The target is ribosome-binding factor A, a bacterial protein that helps the small ribosomal subunit mature. Its binding site here combines a helix toward the C-terminal end with nearby strands and loops.

Target sequence: MATTRQRRVAELLKQEISQILQREVSDPRVGFATVTGVEVTSDLREARVFVSVLGDQQQAEQSLAALQRAAGYVRSLLGRRVDLRVTPTLTFALDRSLELGSRVVDLIEQLEEEEDVGSGTRPAPGAEEEA

The starting design is a 71-residue minibinder that meets this site with two helices: SPMAELEERRAEPEFLEMVVLAIQRARSRMLAAGPTPENRAKYARILQRALRILYQEYVAEVEEIRRRAAQ

All structures and binding effects here are model predictions, so experiments might show something different. Every swap is in the binder, and each candidate is compared with the parent sequence, the best design up to that point.

What does Met18Val do, given that Met18 in the binder's first helix rests against the target's Leu100 and Val104? Predicted affinity is essentially unchanged, and the parent sequence stays. Valine reaches only Leu100, while binder Glu61 gains a salt bridge to target Arg96. A smaller nonpolar side chain seems adequate here.

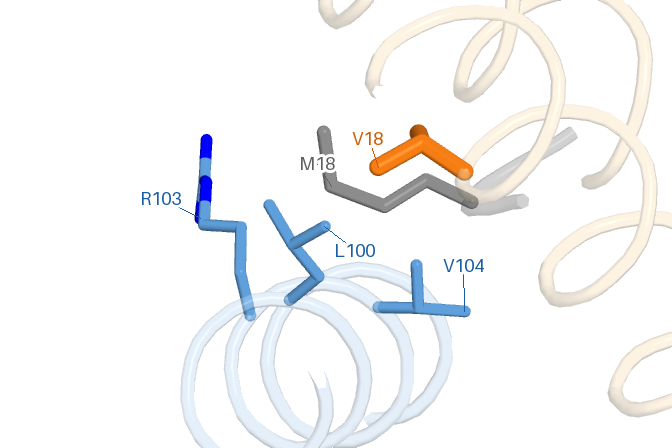
Met18Val is shown near target Leu100, Arg103 and Val104, with the old side chain gray, the new one orange and target residues blue. In every panel, a dashed line is a polar contact in that particular model; only those that persist from model to model count as bonds in the text.

What if Met18Val is paired with Glu7Met, replacing a first-helix glutamate that only grazes target Arg48? The candidate is predicted to bind about as tightly as the parent sequence, which is retained. Met7 lies against Arg48, Val18 again keeps Leu100 but not Val104, and the Glu61 bridge reappears. Small gains and losses may cancel.

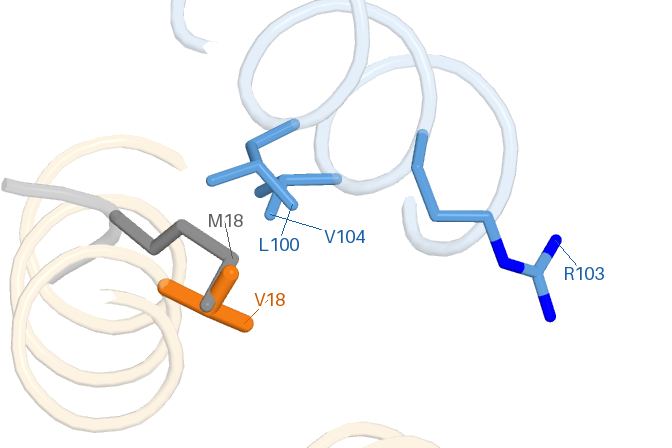
Met18Val is shown with target Leu100, Arg103 and Val104.

How do Arg9Leu and Met18Asp fare, when Arg9 touches target Ala2 and hydrogen-bonds to the backbone of target Val40, and Met18 covers the Leu100 and Val104 patch? Predicted affinity falls sharply. Leu9 merely brushes target Met1, Asp18 keeps only Val104, and binder Glu14 loses its salt bridge to target Arg96. Placing a charge against nonpolar side chains is probably costly, though either swap could contribute.

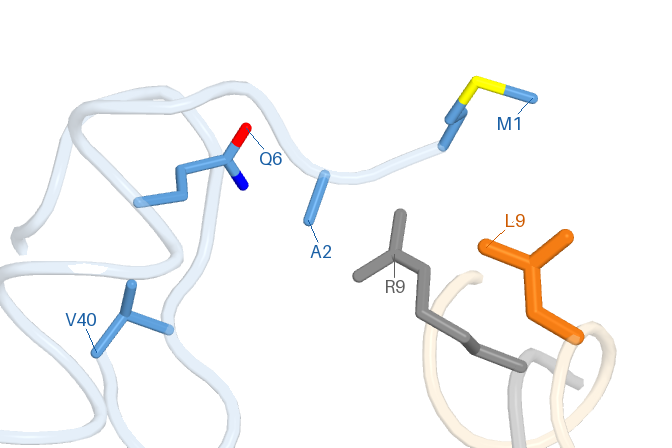
Arg9Leu is shown with target Met1, Ala2, Gln6 and Val40.

What happens when Met18Val comes with Glu17Leu, at the neighboring position that also touches target Leu100? Predicted affinity holds steady, so neither swap is kept. Leu17 shifts to target Ser97, and Val18 this time reaches both Leu100 and Val104. The added leucine finds a polar neighbor, which may be why it brings no evident benefit.

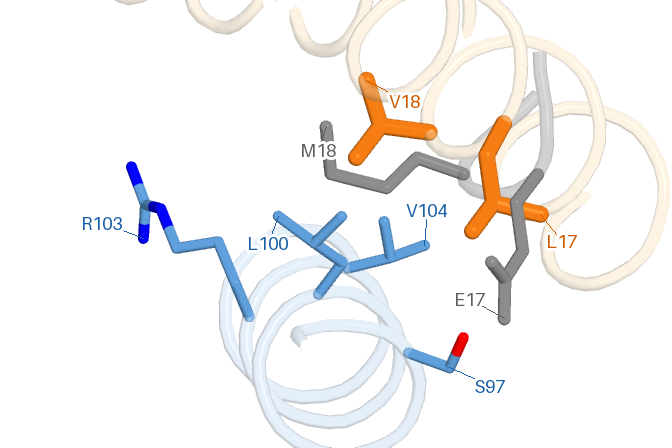
Met18Val and Glu17Leu are shown with target Ser97, Leu100, Arg103 and Val104.

Does Ala44Gly matter, at a second-helix position with no lasting target contact? The prediction hardly moves, and alanine stays. Gly44 makes no contact either. Elsewhere, binder Arg10 loses its salt bridge to target Glu39 and approaches the like-charged target Arg96, a shift with no apparent cost in this candidate.

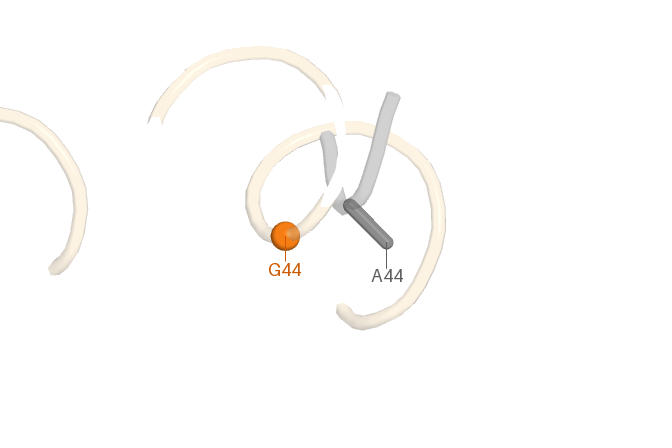
Ala44Gly is shown, with no target residue near enough to draw.

What follows from Arg9Lys with Phe15His, where Arg9 bonds to the target's Val40 backbone and Phe15 sits outside the interface? Predicted binding is comparable to that of the parent sequence, which stands. Lys9 skims the target's Met1, Gln6 and Ser42, His15 stays clear, and binder Glu61 pairs with target Arg96. The backbone hydrogen bond appears dispensable.

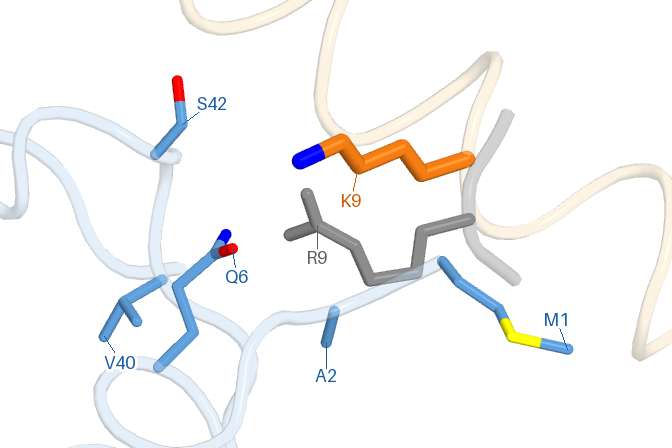
Arg9Lys is shown with target Met1, Ala2, Gln6, Val40 and Ser42.

And if Arg9Lys comes instead with Pro13Ala, changing a first-helix proline that makes no regular target contact? Predicted affinity rises, and this candidate becomes the parent sequence. Lys9 only brushes target Met1, and Ala13 stays off the target. Binder Glu61 bridges to target Arg96, but it also does so in candidates that gain nothing, so the contacts do not explain the rise. Alanine suits a helix better than proline and may steady it, although that swap is not tested alone.

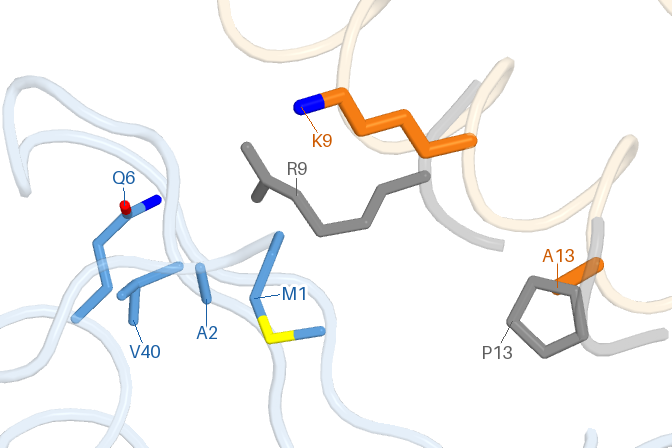
Arg9Lys and Pro13Ala are shown with target Met1, Ala2, Gln6 and Val40.

What comes of Ala13Arg with Ile53Thr, when Ala13 is free of the target and Ile53, in the second helix, leans on target Leu107? This candidate is predicted to bind more weakly. Arg13 forms a salt bridge to target Glu39 and touches target Phe50, but binder Arg10 loses its own bridge to Glu39, and the Glu61 bridge goes too. Thr53 still meets Leu107. The arginines may compete for the same partner, or the smaller, polar threonine may suit leucine poorly.

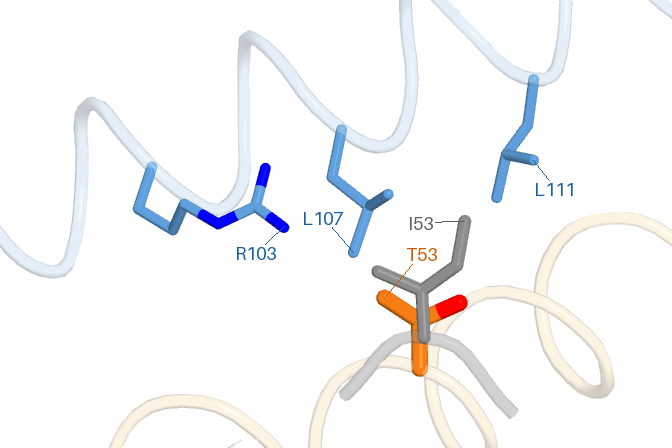
Ile53Thr is shown with target Arg103, Leu107 and Leu111.

How does the design respond to Arg10Tyr and Leu21Phe, given that Arg10 pairs with target Glu39 and lies against target Phe50, while Leu21 contacts target Val104? Predicted affinity falls. Tyr10 keeps Phe50 but cannot form the salt bridge, and binder Glu61 parts from target Arg96. Phe21 spreads across the target's Leu100, Gly101 and Val104. That broader contact either fails to offset the lost charge pairs or is itself a poor fit.

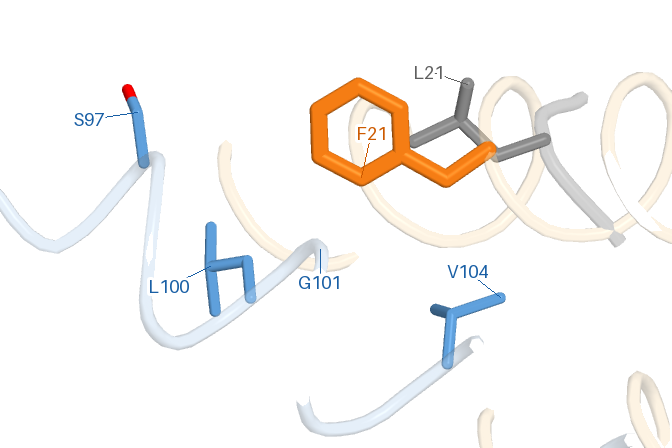
Leu21Phe is shown with target Ser97, Leu100, Gly101 and Val104.

Glu14 bridges to target Arg96 and touches target Leu100, while Arg49 lies along target Leu111 and pairs with target Glu114 and Glu115; what do Glu14Gln and Arg49Phe do? Weaker binding is predicted. Gln14 and Phe49 keep their leucine contacts but lose the salt bridges. Charge pairing along the edges of the target helix probably matters, though the two losses cannot be separated.

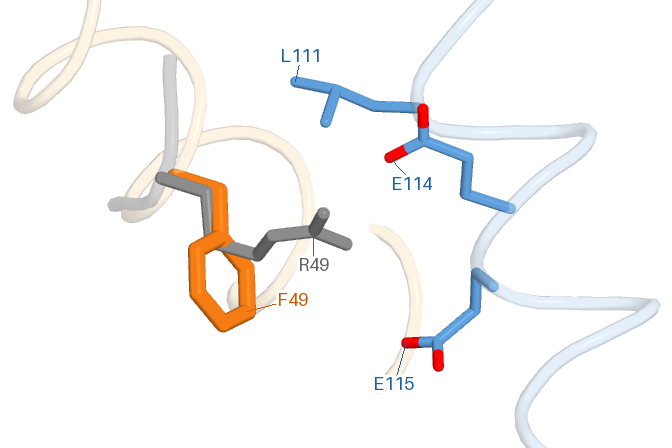
Arg49Phe is shown with target Leu111, Glu114 and Glu115.

What about Met3Arg with Arg10Tyr, where Met3 nestles among the target's Thr41, Glu46 and Arg48, and Arg10 engages its Glu39 and Phe50? The pair lowers predicted affinity. Arg3 has no stable contact, perhaps because Arg48 repels it. Tyr10 again keeps only Phe50, and the Glu61 bridge is lost. Both candidates with Tyr10 are predicted to bind more weakly, which casts suspicion on that swap without isolating it.

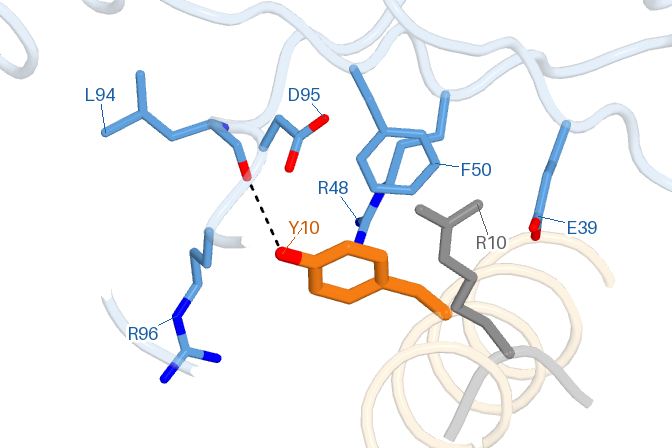
Arg10Tyr is shown with nearby target residues, including Glu39, Arg48, Phe50 and Arg96.

What is the effect of Glu14Lys alone, reversing the charge on the residue that pairs with target Arg96 and touches target Leu100? Predicted affinity falls. Lys14 still meets Leu100, but both its position and binder Glu61 lose their bridges to Arg96, and a new one between binder Glu7 and target Arg48 does not make up the difference. Together with the Glu14Gln candidate, this suggests that Arg96 favors an acidic partner here.

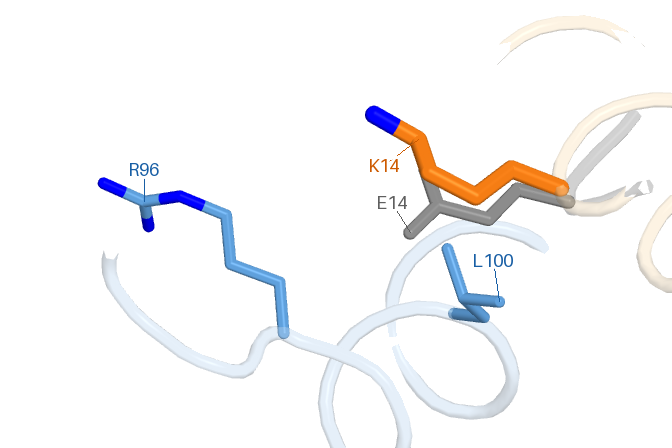
Glu14Lys is shown with target Arg96 and Leu100.

Does Arg29Lys make a difference, where the first-helix arginine lies against target Glu112 and forms a salt bridge with it? Predicted affinity stays level, and the parent sequence keeps arginine. Lys29 reproduces both interactions, so either long, positive side chain seems to serve.

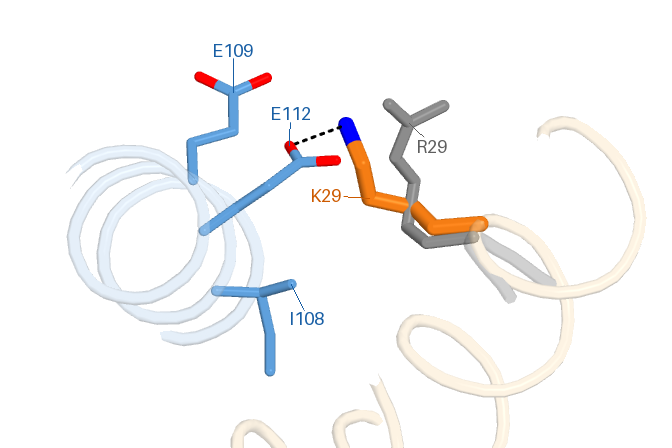
Arg29Lys is shown with target Ile108, Glu109 and Glu112.

Where do Pro2Ile and Glu57Gln lead, when Pro2 touches the target's Thr41 and Asp43, and Glu57 in the second helix pairs with target Arg103? The candidate is predicted to bind more weakly. Ile2 comes away from the target, and binder Met3 and Leu6 lose some of their strand contacts. Gln57 holds Arg103 by a hydrogen bond in place of the salt bridge. The loosened helix tip, the missing charge or both could be responsible.

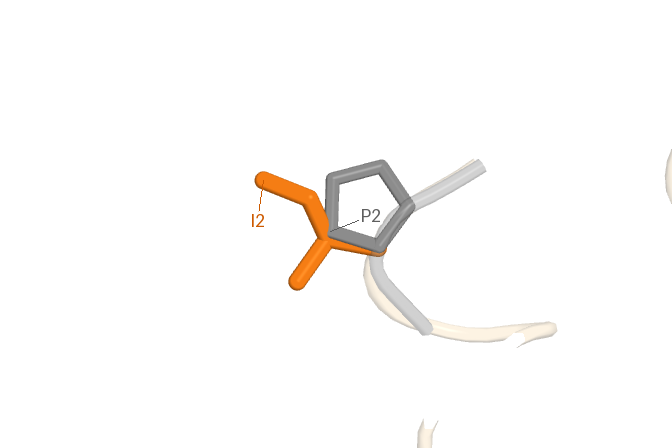
Pro2Ile is shown with the old binder overlaid on the new pose and no target residue near enough to draw.

What does Glu7Met do by itself, with Glu7 now resting against target Arg48? Predicted affinity rises, and the swap joins the parent sequence. Met7 touches the same residue, so the gain involves no new partner. Methionine may lie more comfortably along the nonpolar stem of the arginine. The earlier pairing with Met18Val, made before the swaps at 9 and 13, shows no gain, so the benefit seems to depend on the surrounding sequence.

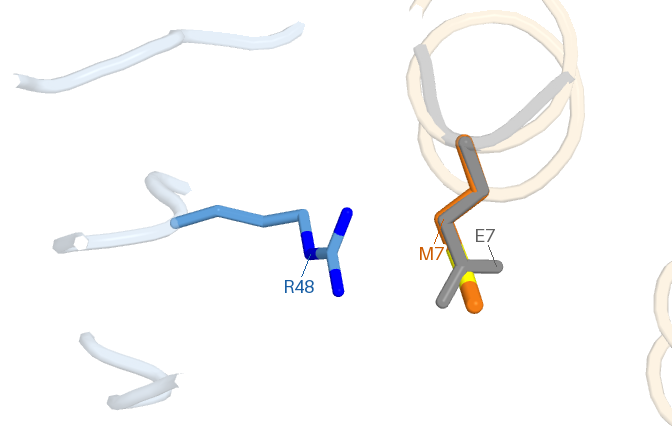
Glu7Met is shown with target Arg48.

How does Pro2Met compare with the proline that touches the target's Thr41 and Asp43? There is no clear change in predicted affinity, and proline stays. Met2 keeps both contacts, although binder Leu6 slips off target Arg48. Proline itself therefore seems unnecessary at this end of the helix.

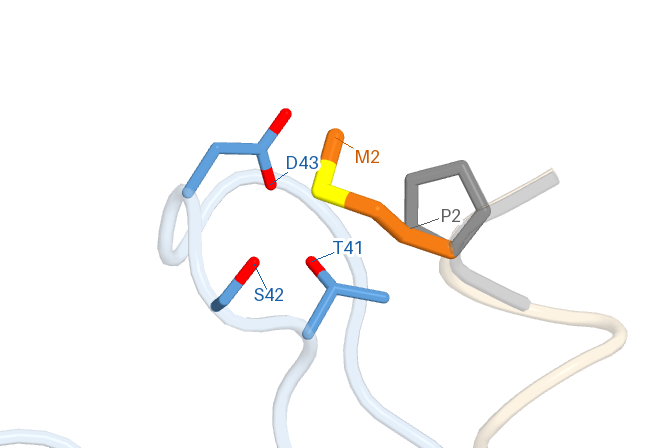
Pro2Met is shown with target Thr41, Ser42 and Asp43.

What results from Gln48Glu, at a second-helix position of the binder that does not engage the target? The candidate is predicted to bind much as the parent sequence does, and it is not adopted. The new glutamate also stays out of the interface, so its charge probably has little to act on.

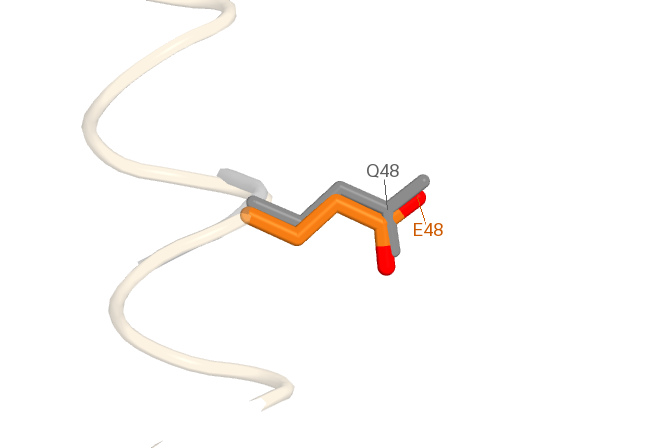
Gln48Glu is shown, with no target residue close enough to draw.

What do Phe15His and Val20Arg bring, at two first-helix positions without persistent target contact? Predicted affinity is little altered, leaving the parent sequence in place. Neither new side chain settles against the target, which likely explains why more polar residues are tolerated.

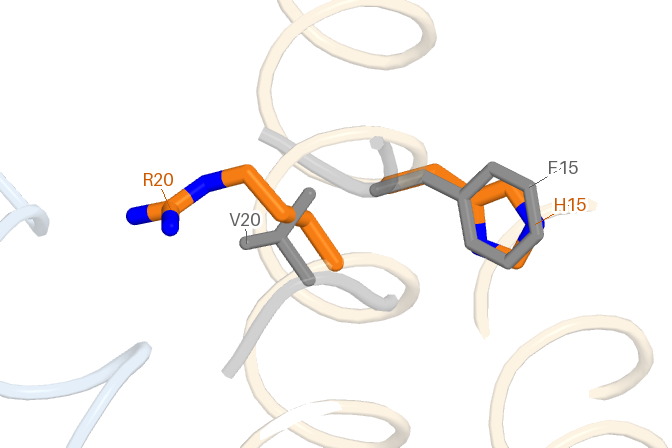
Phe15His and Val20Arg are shown, with no target residue close enough to draw.

The best design overall carries Glu7Met, Arg9Lys and Pro13Ala. It is predicted to bind much more tightly than the starting design, and its interface is modelled with confidence.

Final sequence: SPMAELMEKRAEAEFLEMVVLAIQRARSRMLAAGPTPENRAKYARILQRALRILYQEYVAEVEEIRRRAAQ

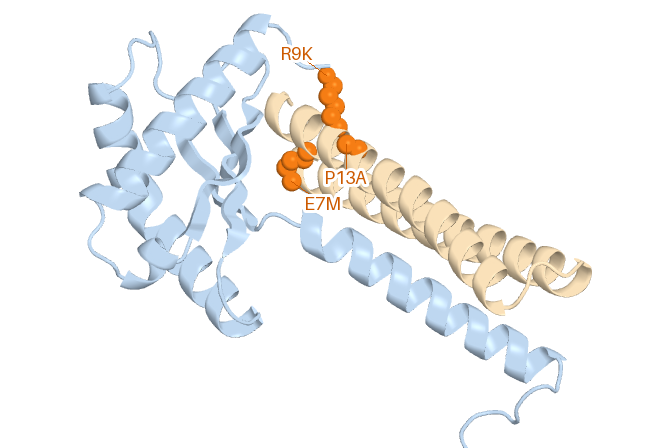
The whole final complex is shown with the target pale blue, the binder pale orange and the side chains that differ from the start as orange spheres.

The predictions favor a nonpolar center flanked by matched charges. Binder Met18, Leu21, Ile46, Ala50, Ile53 and Leu54 cover the target helix at Leu100, Val104, Leu107, Ile108 and Leu111, though several of these are never varied. Acidic side chains at binder positions 14, 57 and 61 meet the target's Arg96 and Arg103, with the clearest evidence at 14. Basic ones at 29, 42, 45 and 49 face the target's Glu112, Glu114, Glu115 and Asp116.

At the target's strands, the predictions favor nonpolar binder residues at 3, 6 and 7 around target Arg48, and arginine at 10 beside target Glu39 and Phe50. Alanine at 13, alongside lysine at 9, may help by supporting the binder's helix. The main thing to avoid is a positive charge at 14. Judging from paired swaps, it also seems best to avoid aspartate at 18, threonine at 53, arginine at 3 or 13, and loss of charge at 10, 49 or 57.